Mutating a minibinder against a surface-adhesin protein E-like domain

The surface covered by the binder is built mostly from β-strands, with aromatic and aliphatic side chains lying among lysines and serines. It belongs to a surface-adhesin protein E-like domain-containing protein from unclassified Betaproteobacteria, and the binder is a 91-residue miniprotein.

Target sequence: MMVIVYESDEFTEYLDYETIKMSEDFNIFQVEEIVDFKTPKKLSSDKNYYSMRVTAQYDLQKKLRKSTSKLACSDSMGGGTVLLQDDTKSDWEEIISNSNSDKKFELLVRNKKIQNK

Starting binder sequence: MVDLDKLRSVDDLDRDNPEFLDALAERVAEKADERGVAFDDYVEEQFIIVLDDYLRKRGVLRDFPDVAAVFSNEQISILIERFKARLRELR

Structure prediction before any mutation:
């Protein structure tokens, strides 16, 4: 199930709830995020990408996020072929209140509460 | 806090950060050397990743998921071509 996080004239961002994975202590969540562009975006001189699929981890106790993988995809909604893959892991970063990352964080916290019920 | 308004055009970027493309080229050259590949081939594969990492570490991207939220396709095209020209000068 794709849940909308943010929408602008340039892109719509989703969480893919079917990809949610939790650590044993339920404090670390991993999820795939989709950035679906409304127009194709330039990747190189002769290539465009239509969406991105980002694998991110969230520390729900410390309120931190990091990305572990980013894919530039040839079709909408993270579909088609992978045109570029970046497996560079970021550092853990604080989630700023009222940011898009904060919206994703709150959705994951709500998901945790439902699963623990 | 870095304001995205400072990055409205490639010309503004060069004016405000005159060594930007040189620093980016040096970072790409380091990565290309680590992988043993030619600069021109590496640029077409990795420019967006290196640019994203560079801008994100300087706080320019903030919470945006990608450089495409900051730069238009025209701006990216100009950056790629200027970057290729700078790489040829370094080699």
């Amino acid at each position: 199930m794709m849940v909308i996080v943010y929408e602008s004239d340039e892109f719509t961002e989703y969480l893919d709830y079917e990809t949610i994975k939790m650590s044993e202590d339920f404090n670390i969540f991993q999820v795939e995020e989709i950035v679906d562009f409304k127009t194709p975006k330039k990747l190189s001189s002769d290539k465009n990408y239509y969406s991105m699929r980002v694998t991110a981890q969230y520390d729900l106790q410390k309120k931190l996020r990091k990305s572990t993988s980013k894919l530039a995809c040839s079709d909408s909604m993270g579909g088609g072929t992978v045109l570029l893959q970046d497996d560079t892991k970021s550092d853990w970063e604080e989630i700023i209140s009222n940011s898009n990352s904060d919206k994703k964080f709150e959705l994951l916290v709500r998901n945790k509460k439902i699963q623990n019920k | 806090m870095v304001d995205l308004d400072k990055l409205r055009s490639v010309d503004d970027l060069d004016r405000d950060n005159p060594e930007f493309l040189d620093a980016l080229a040096e970072r790409v050259a380091e990565k290309a050397d680590e992988r043993g590949v030619a600069f021109d081939d590496y640029v077409e594969e990795q420019f967006i990743i290196v640019l994203d990492d560079y801008l994100r570490k300087r706080g320019v991207l903030r919470d945006f998921p990608d450089v495409a939220a900051v730069f238009s396709n025209e701006q990216i095209s100009i950056l790629i071509e200027r970057f290729k020209a700078r790489l040829r000068e370094l080699r």

All structures and outcomes here are computed, so every statement about binding is a prediction from a modelled interface, not a measurement.

At the start, the binder's second helix runs past target residues Leu43 to Ser45, Lys70, Leu84 and Asp86. The following loop covers the target's Phe11, Val35, Phe37, Tyr49 and Met52, and the third helix meets its Pro40 to Ser44. Each round mutates the baseline, the best design so far, and is compared with it.

Round 1 tests I80L, which ranks about the same. Binder Ile80, in the third helix, rests against target Ser44, whereas leucine only grazes Ser44 and Ser45. The exact shape of this hydrophobic side chain seems to matter little, and isoleucine stays.

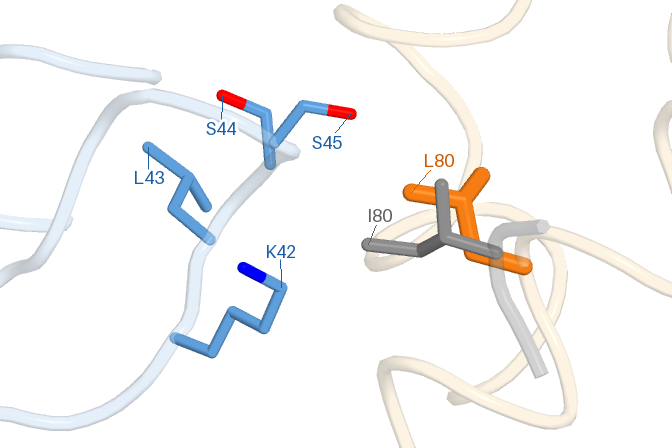
I80L beside target Lys42, Leu43, Ser44 and Ser45, with the old side chain gray, the new one orange and target residues blue. These views use one predicted model apiece and draw its polar contacts as dashes; the text counts only contacts that most of the models share.

In round 2, S77G is predicted to be harmless, though no gain. Ser77 of the third helix lies against target Lys42, and glycine gives up most of that contact. The serine probably contributes little, but the baseline is unchanged.

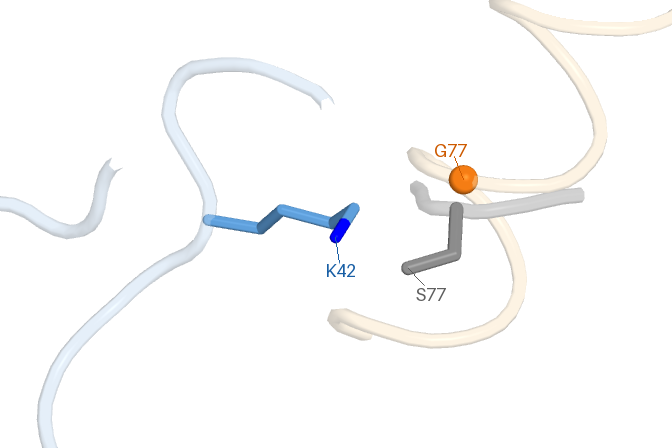
S77G beside target Lys42.

Round 3 introduces P65T, and the modelled interface deteriorates. The binder's Pro65 sets its ring against target Phe11 and Val35, while the threonine variant cannot be placed reliably. Proline plausibly both stiffens the loop and suits this nonpolar patch better than a side chain bearing a hydroxyl.

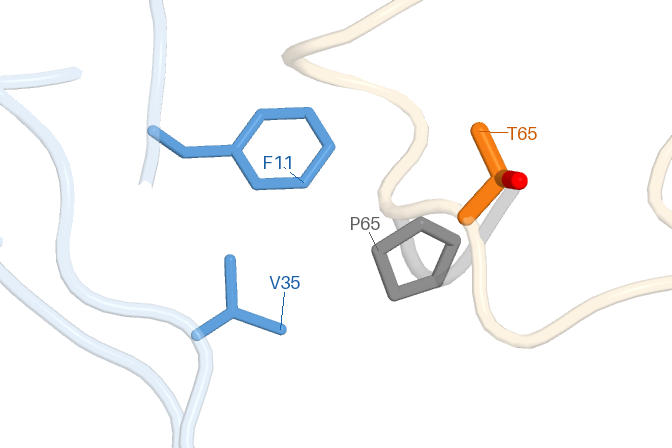
P65T with target Phe11 and Val35.

E45I+I80D, in round 4, ranks far worse. Binder Glu45 in the second helix only brushes target Leu84, Ile80 meets target Ser44, and the double mutant has no dependable docking. Having accepted leucine, position 80 may object to a charge, but the two mutations cannot be separated.

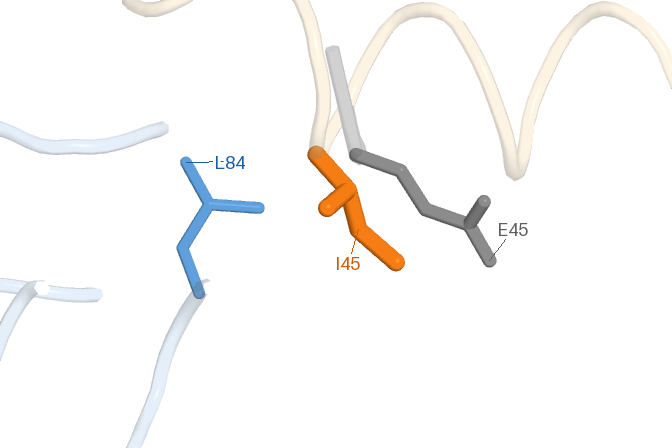
E45I near target Leu84.

Round 5 tries D66F and leaves the ranking essentially unchanged. In the binder's loop, Asp66 contacts target Phe37, Tyr49 and Met52 and hydrogen-bonds to the tyrosine. Phenylalanine keeps the Tyr49 and Met52 contacts but loses the bond and Phe37, while binder Ala69 gains contact with target Phe11. Nonpolar contact may offset the losses, and the mutation is not kept.

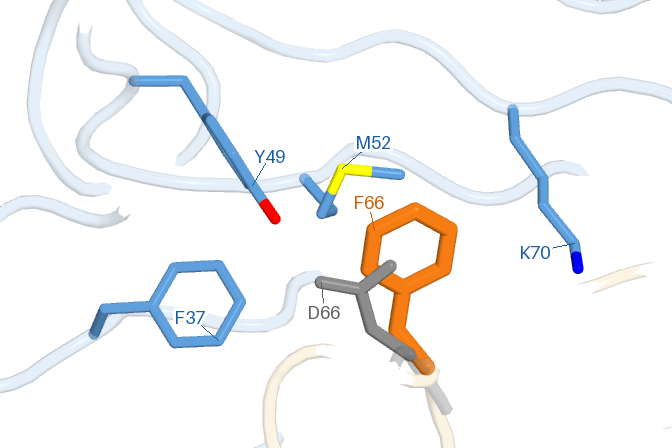
D66F among target Phe37, Tyr49, Met52 and Lys70.

A68E, in round 6, is predicted to destabilize the complex severely. Ala68 of the loop sits against target Lys41, so a glutamate might seem to offer a salt bridge, yet no reliable binding mode emerges. The likeliest reading is that this spot has no room for a long, charged side chain.

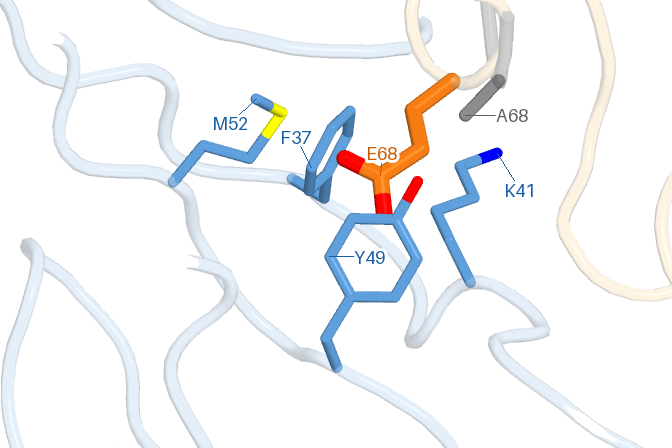
A68E, laid onto the earlier design's pose, with target Phe37, Lys41, Tyr49 and Met52.

Round 7 combines F64A+N73S and ranks worse, with the binder's placement left uncertain. Its Phe64, in the loop, makes no consistent target contact, though it may support the fold. Asn73, in the third helix, hydrogen-bonds to the backbone of target Pro40 and Lys42 and lies against Lys41 and Lys42. Serine may be too short to do the same, but either mutation could be responsible.

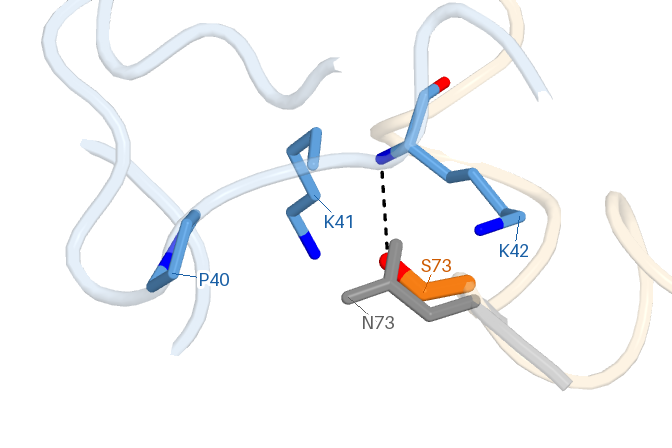
N73S with target Pro40, Lys41 and Lys42.

With I49P+D66T in round 8, the modelled interface improves. Proline in the second helix touches target Leu84 and Asp86, just as isoleucine does. Threonine in the loop keeps the contact with target Phe37 but gives up Tyr49 and Met52. These contacts do not explain the gain. Proline may reshape the helix, or removing a charge beside nonpolar residues may help, although D66F removes it without benefit. Both mutations enter the baseline, with neither singled out.

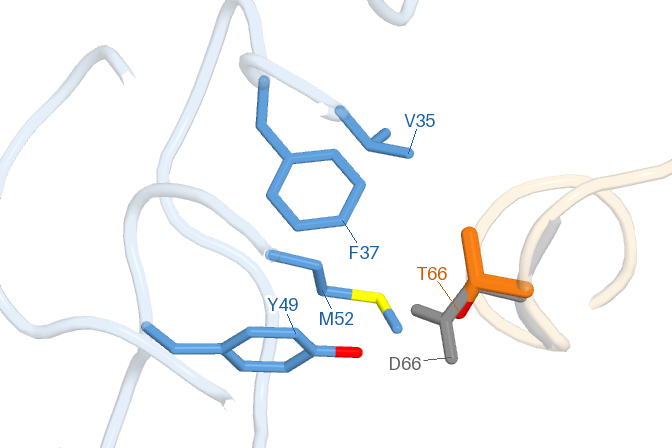
D66T among target Val35, Phe37, Tyr49 and Met52.

Round 9 makes E44Q+D52E, both in the second helix, and the pair is predicted to be very harmful. Binder Glu44 lies along target Ser44 and Ser45, hydrogen-bonding to both the backbone and side chain of Ser45, while binder Asp52 forms a salt bridge with target Lys70. The variant finds no trustworthy position. Although both mutations look conservative, one removes a charge and the other extends its reach, and either could upset a precise polar pairing.

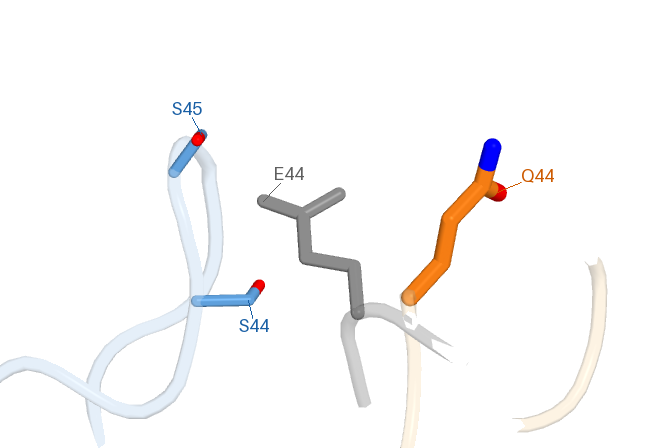
E44Q with target Ser44 and Ser45.

Y42G, in round 10, ranks far better and becomes the baseline. Neither tyrosine nor glycine at this binder position, in a loop just before the second helix, touches the target consistently. Elsewhere, binder Glu45 gains contact with target Leu43 and approaches the like-charged Asp46. Binder Asp63 loses a hydrogen bond to target Ser101, and binder Ile80 leaves target Ser44. These shifts hardly account for so large a gain, so the effect is probably indirect, perhaps letting the helix settle differently.

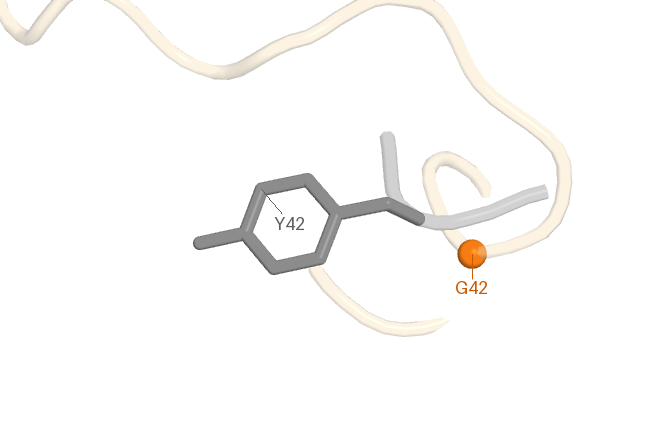
Y42G, with no target residue close enough to be drawn.

In round 11, E44R+A69V is predicted to destabilize the complex. Arginine loses the glutamate's hydrogen bonds to target Ser45 and lies against Lys42 and Leu43 instead, while binder Ile76 and Ser77 lose contact with that lysine. In the loop, valine adds target Phe37 to the Phe11 contact made by alanine. New contacts also join binder Arg56 to target Glu93 and binder Ala68 to target Lys41, but the losses apparently weigh more. The baseline stands.

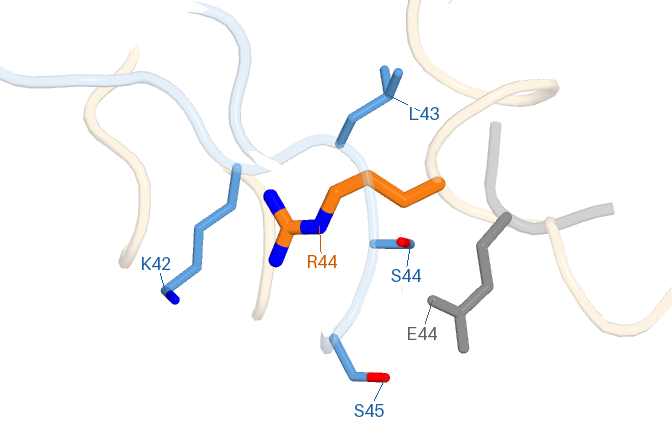
E44R with target Lys42, Leu43, Ser44 and Ser45.

Round 12 tests N73D, and the modelled interface deteriorates. Aspartate keeps the hydrogen bond to the backbone of target Lys42 but loses the one to Pro40, along with the Lys41 contact. This fits the chemistry, since asparagine can both donate and accept, whereas a carboxylate cannot donate to a backbone carbonyl. A new contact between binder Arg62 and target Ile96 does not make up the difference.

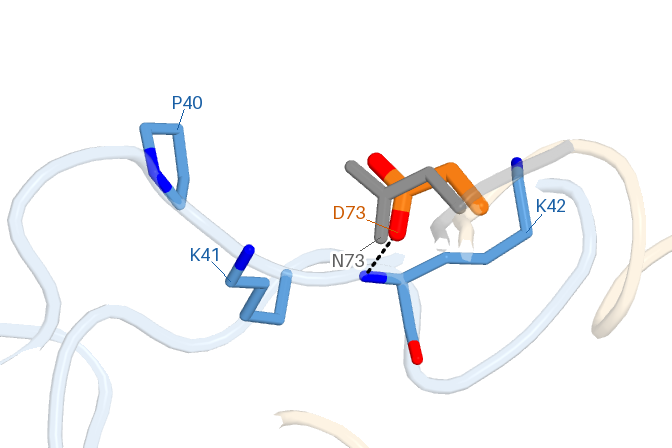
N73D with target Pro40, Lys41 and Lys42.

A69V alone, in round 13, is predicted to be helpful and is carried forward. Alanine reaches only target Phe11, while valine's two extra methyl groups let it touch Phe37 too, probably filling space beside the aromatic rings. This result points to E44R as the harmful member of the pair in round 11.

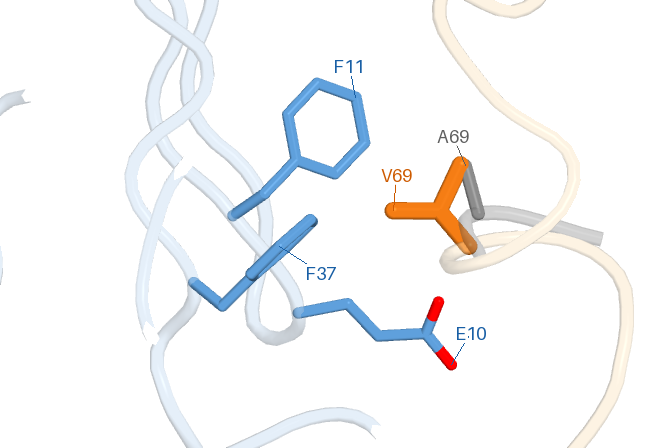
A69V with target Glu10, Phe11 and Phe37.

Round 14 pairs A68G+N73M and ranks worse. Binder Ala68 now rests against target Phe37 and Lys41, while glycine merely skims Lys41 and Tyr49. Methionine still lies along target Lys42, but it makes neither of the asparagine's backbone hydrogen bonds. Binder Thr66 gains a hydrogen bond to target Tyr49, yet both mutated sites lose contacts, and either may explain the decline.

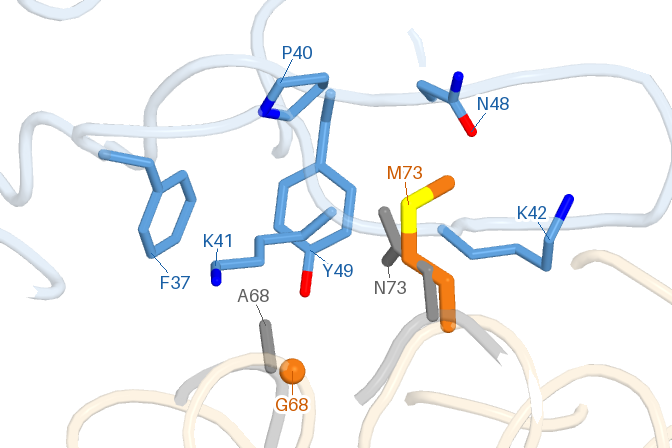
A68G+N73M with target Phe37, Pro40, Lys41, Lys42, Asn48 and Tyr49.

N73Q, in round 15, is predicted to be harmful. Glutamine keeps the amide and its hydrogen bond to target Pro40, but loses the bond to the Lys42 backbone and the contact with Lys41. Aspartate and glutamine thus preserve opposite halves of the arrangement, suggesting that the site needs both asparagine's chemistry and its length.

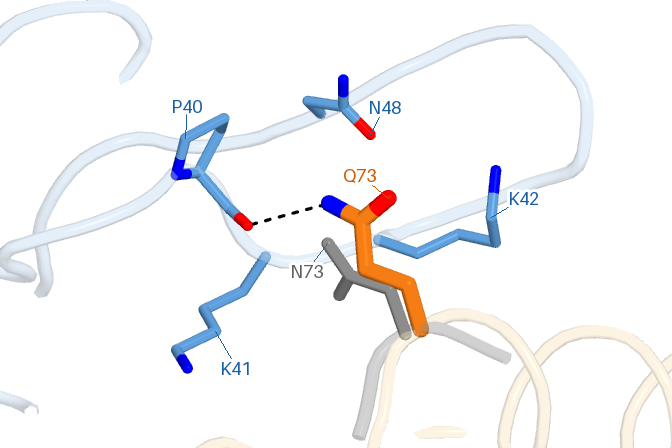
N73Q with target Pro40, Lys41, Lys42 and Asn48.

In round 16, E44A ranks worse. Alanine makes only glancing contact with target Leu43 and Ser44 and forms no hydrogen bonds to Ser45, although binder Arg56 again reaches target Glu93. Since both a short neutral residue and a long positive one lose these bonds and fare worse, the glutamate's hold on Ser45 appears to matter.

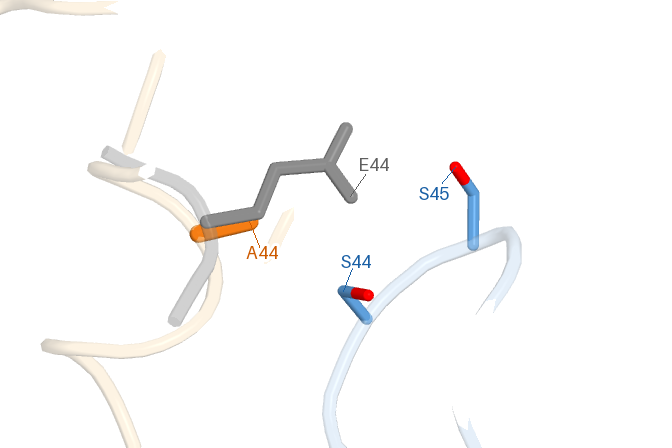
E44A with target Ser44 and Ser45.

The best design carries Y42G+I49P+D66T+A69V and ranks far better than the start, with a confidently predicted interface. In it, binder Glu45 also forms a salt bridge with target Lys47, Asp53 touches target Thr88, and Thr66 contacts target Met52 as well as Phe37.

Final binder sequence: MVDLDKLRSVDDLDRDNPEFLDALAERVAEKADERGVAFDDGVEEQFIPVLDDYLRKRGVLRDFPTVAVVFSNEQISILIERFKARLRELR

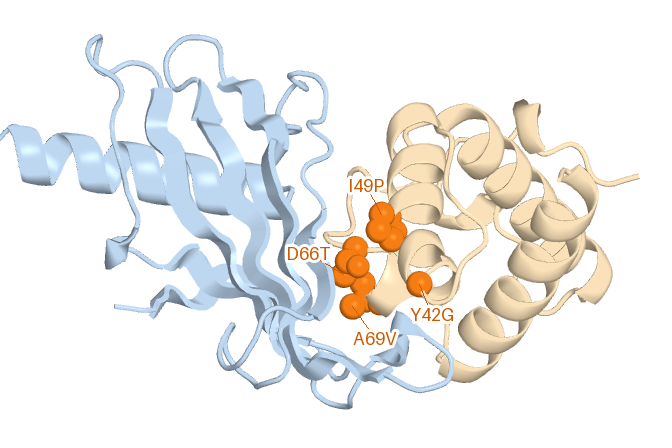
The final complex, with the target pale blue, the binder pale orange and the side chains that differ from the start as orange spheres.

For this target, the predictions favor compact nonpolar side chains over its Phe11, Val35 and Phe37, supplied by the binder's Pro65, Ala68 and Val69. They also favor exact polar partners along the target's Pro40 to Ser45: binder Asn73 for the backbone of Pro40 and Lys42, and binder Glu44 for Ser45. Binder Asp52, facing target Lys70, is worth keeping, although it is never mutated alone. Glycine at binder position 42 is strongly favored despite making no steady contact, and Pro49 and Thr66 are supported as a pair. Binder positions 66, 77 and 80 tolerate some change. The predictions argue against threonine at 65, glutamate at 68, and replacements for Glu44 or Asn73 that give up their hydrogen bonds, however similar the new side chain looks.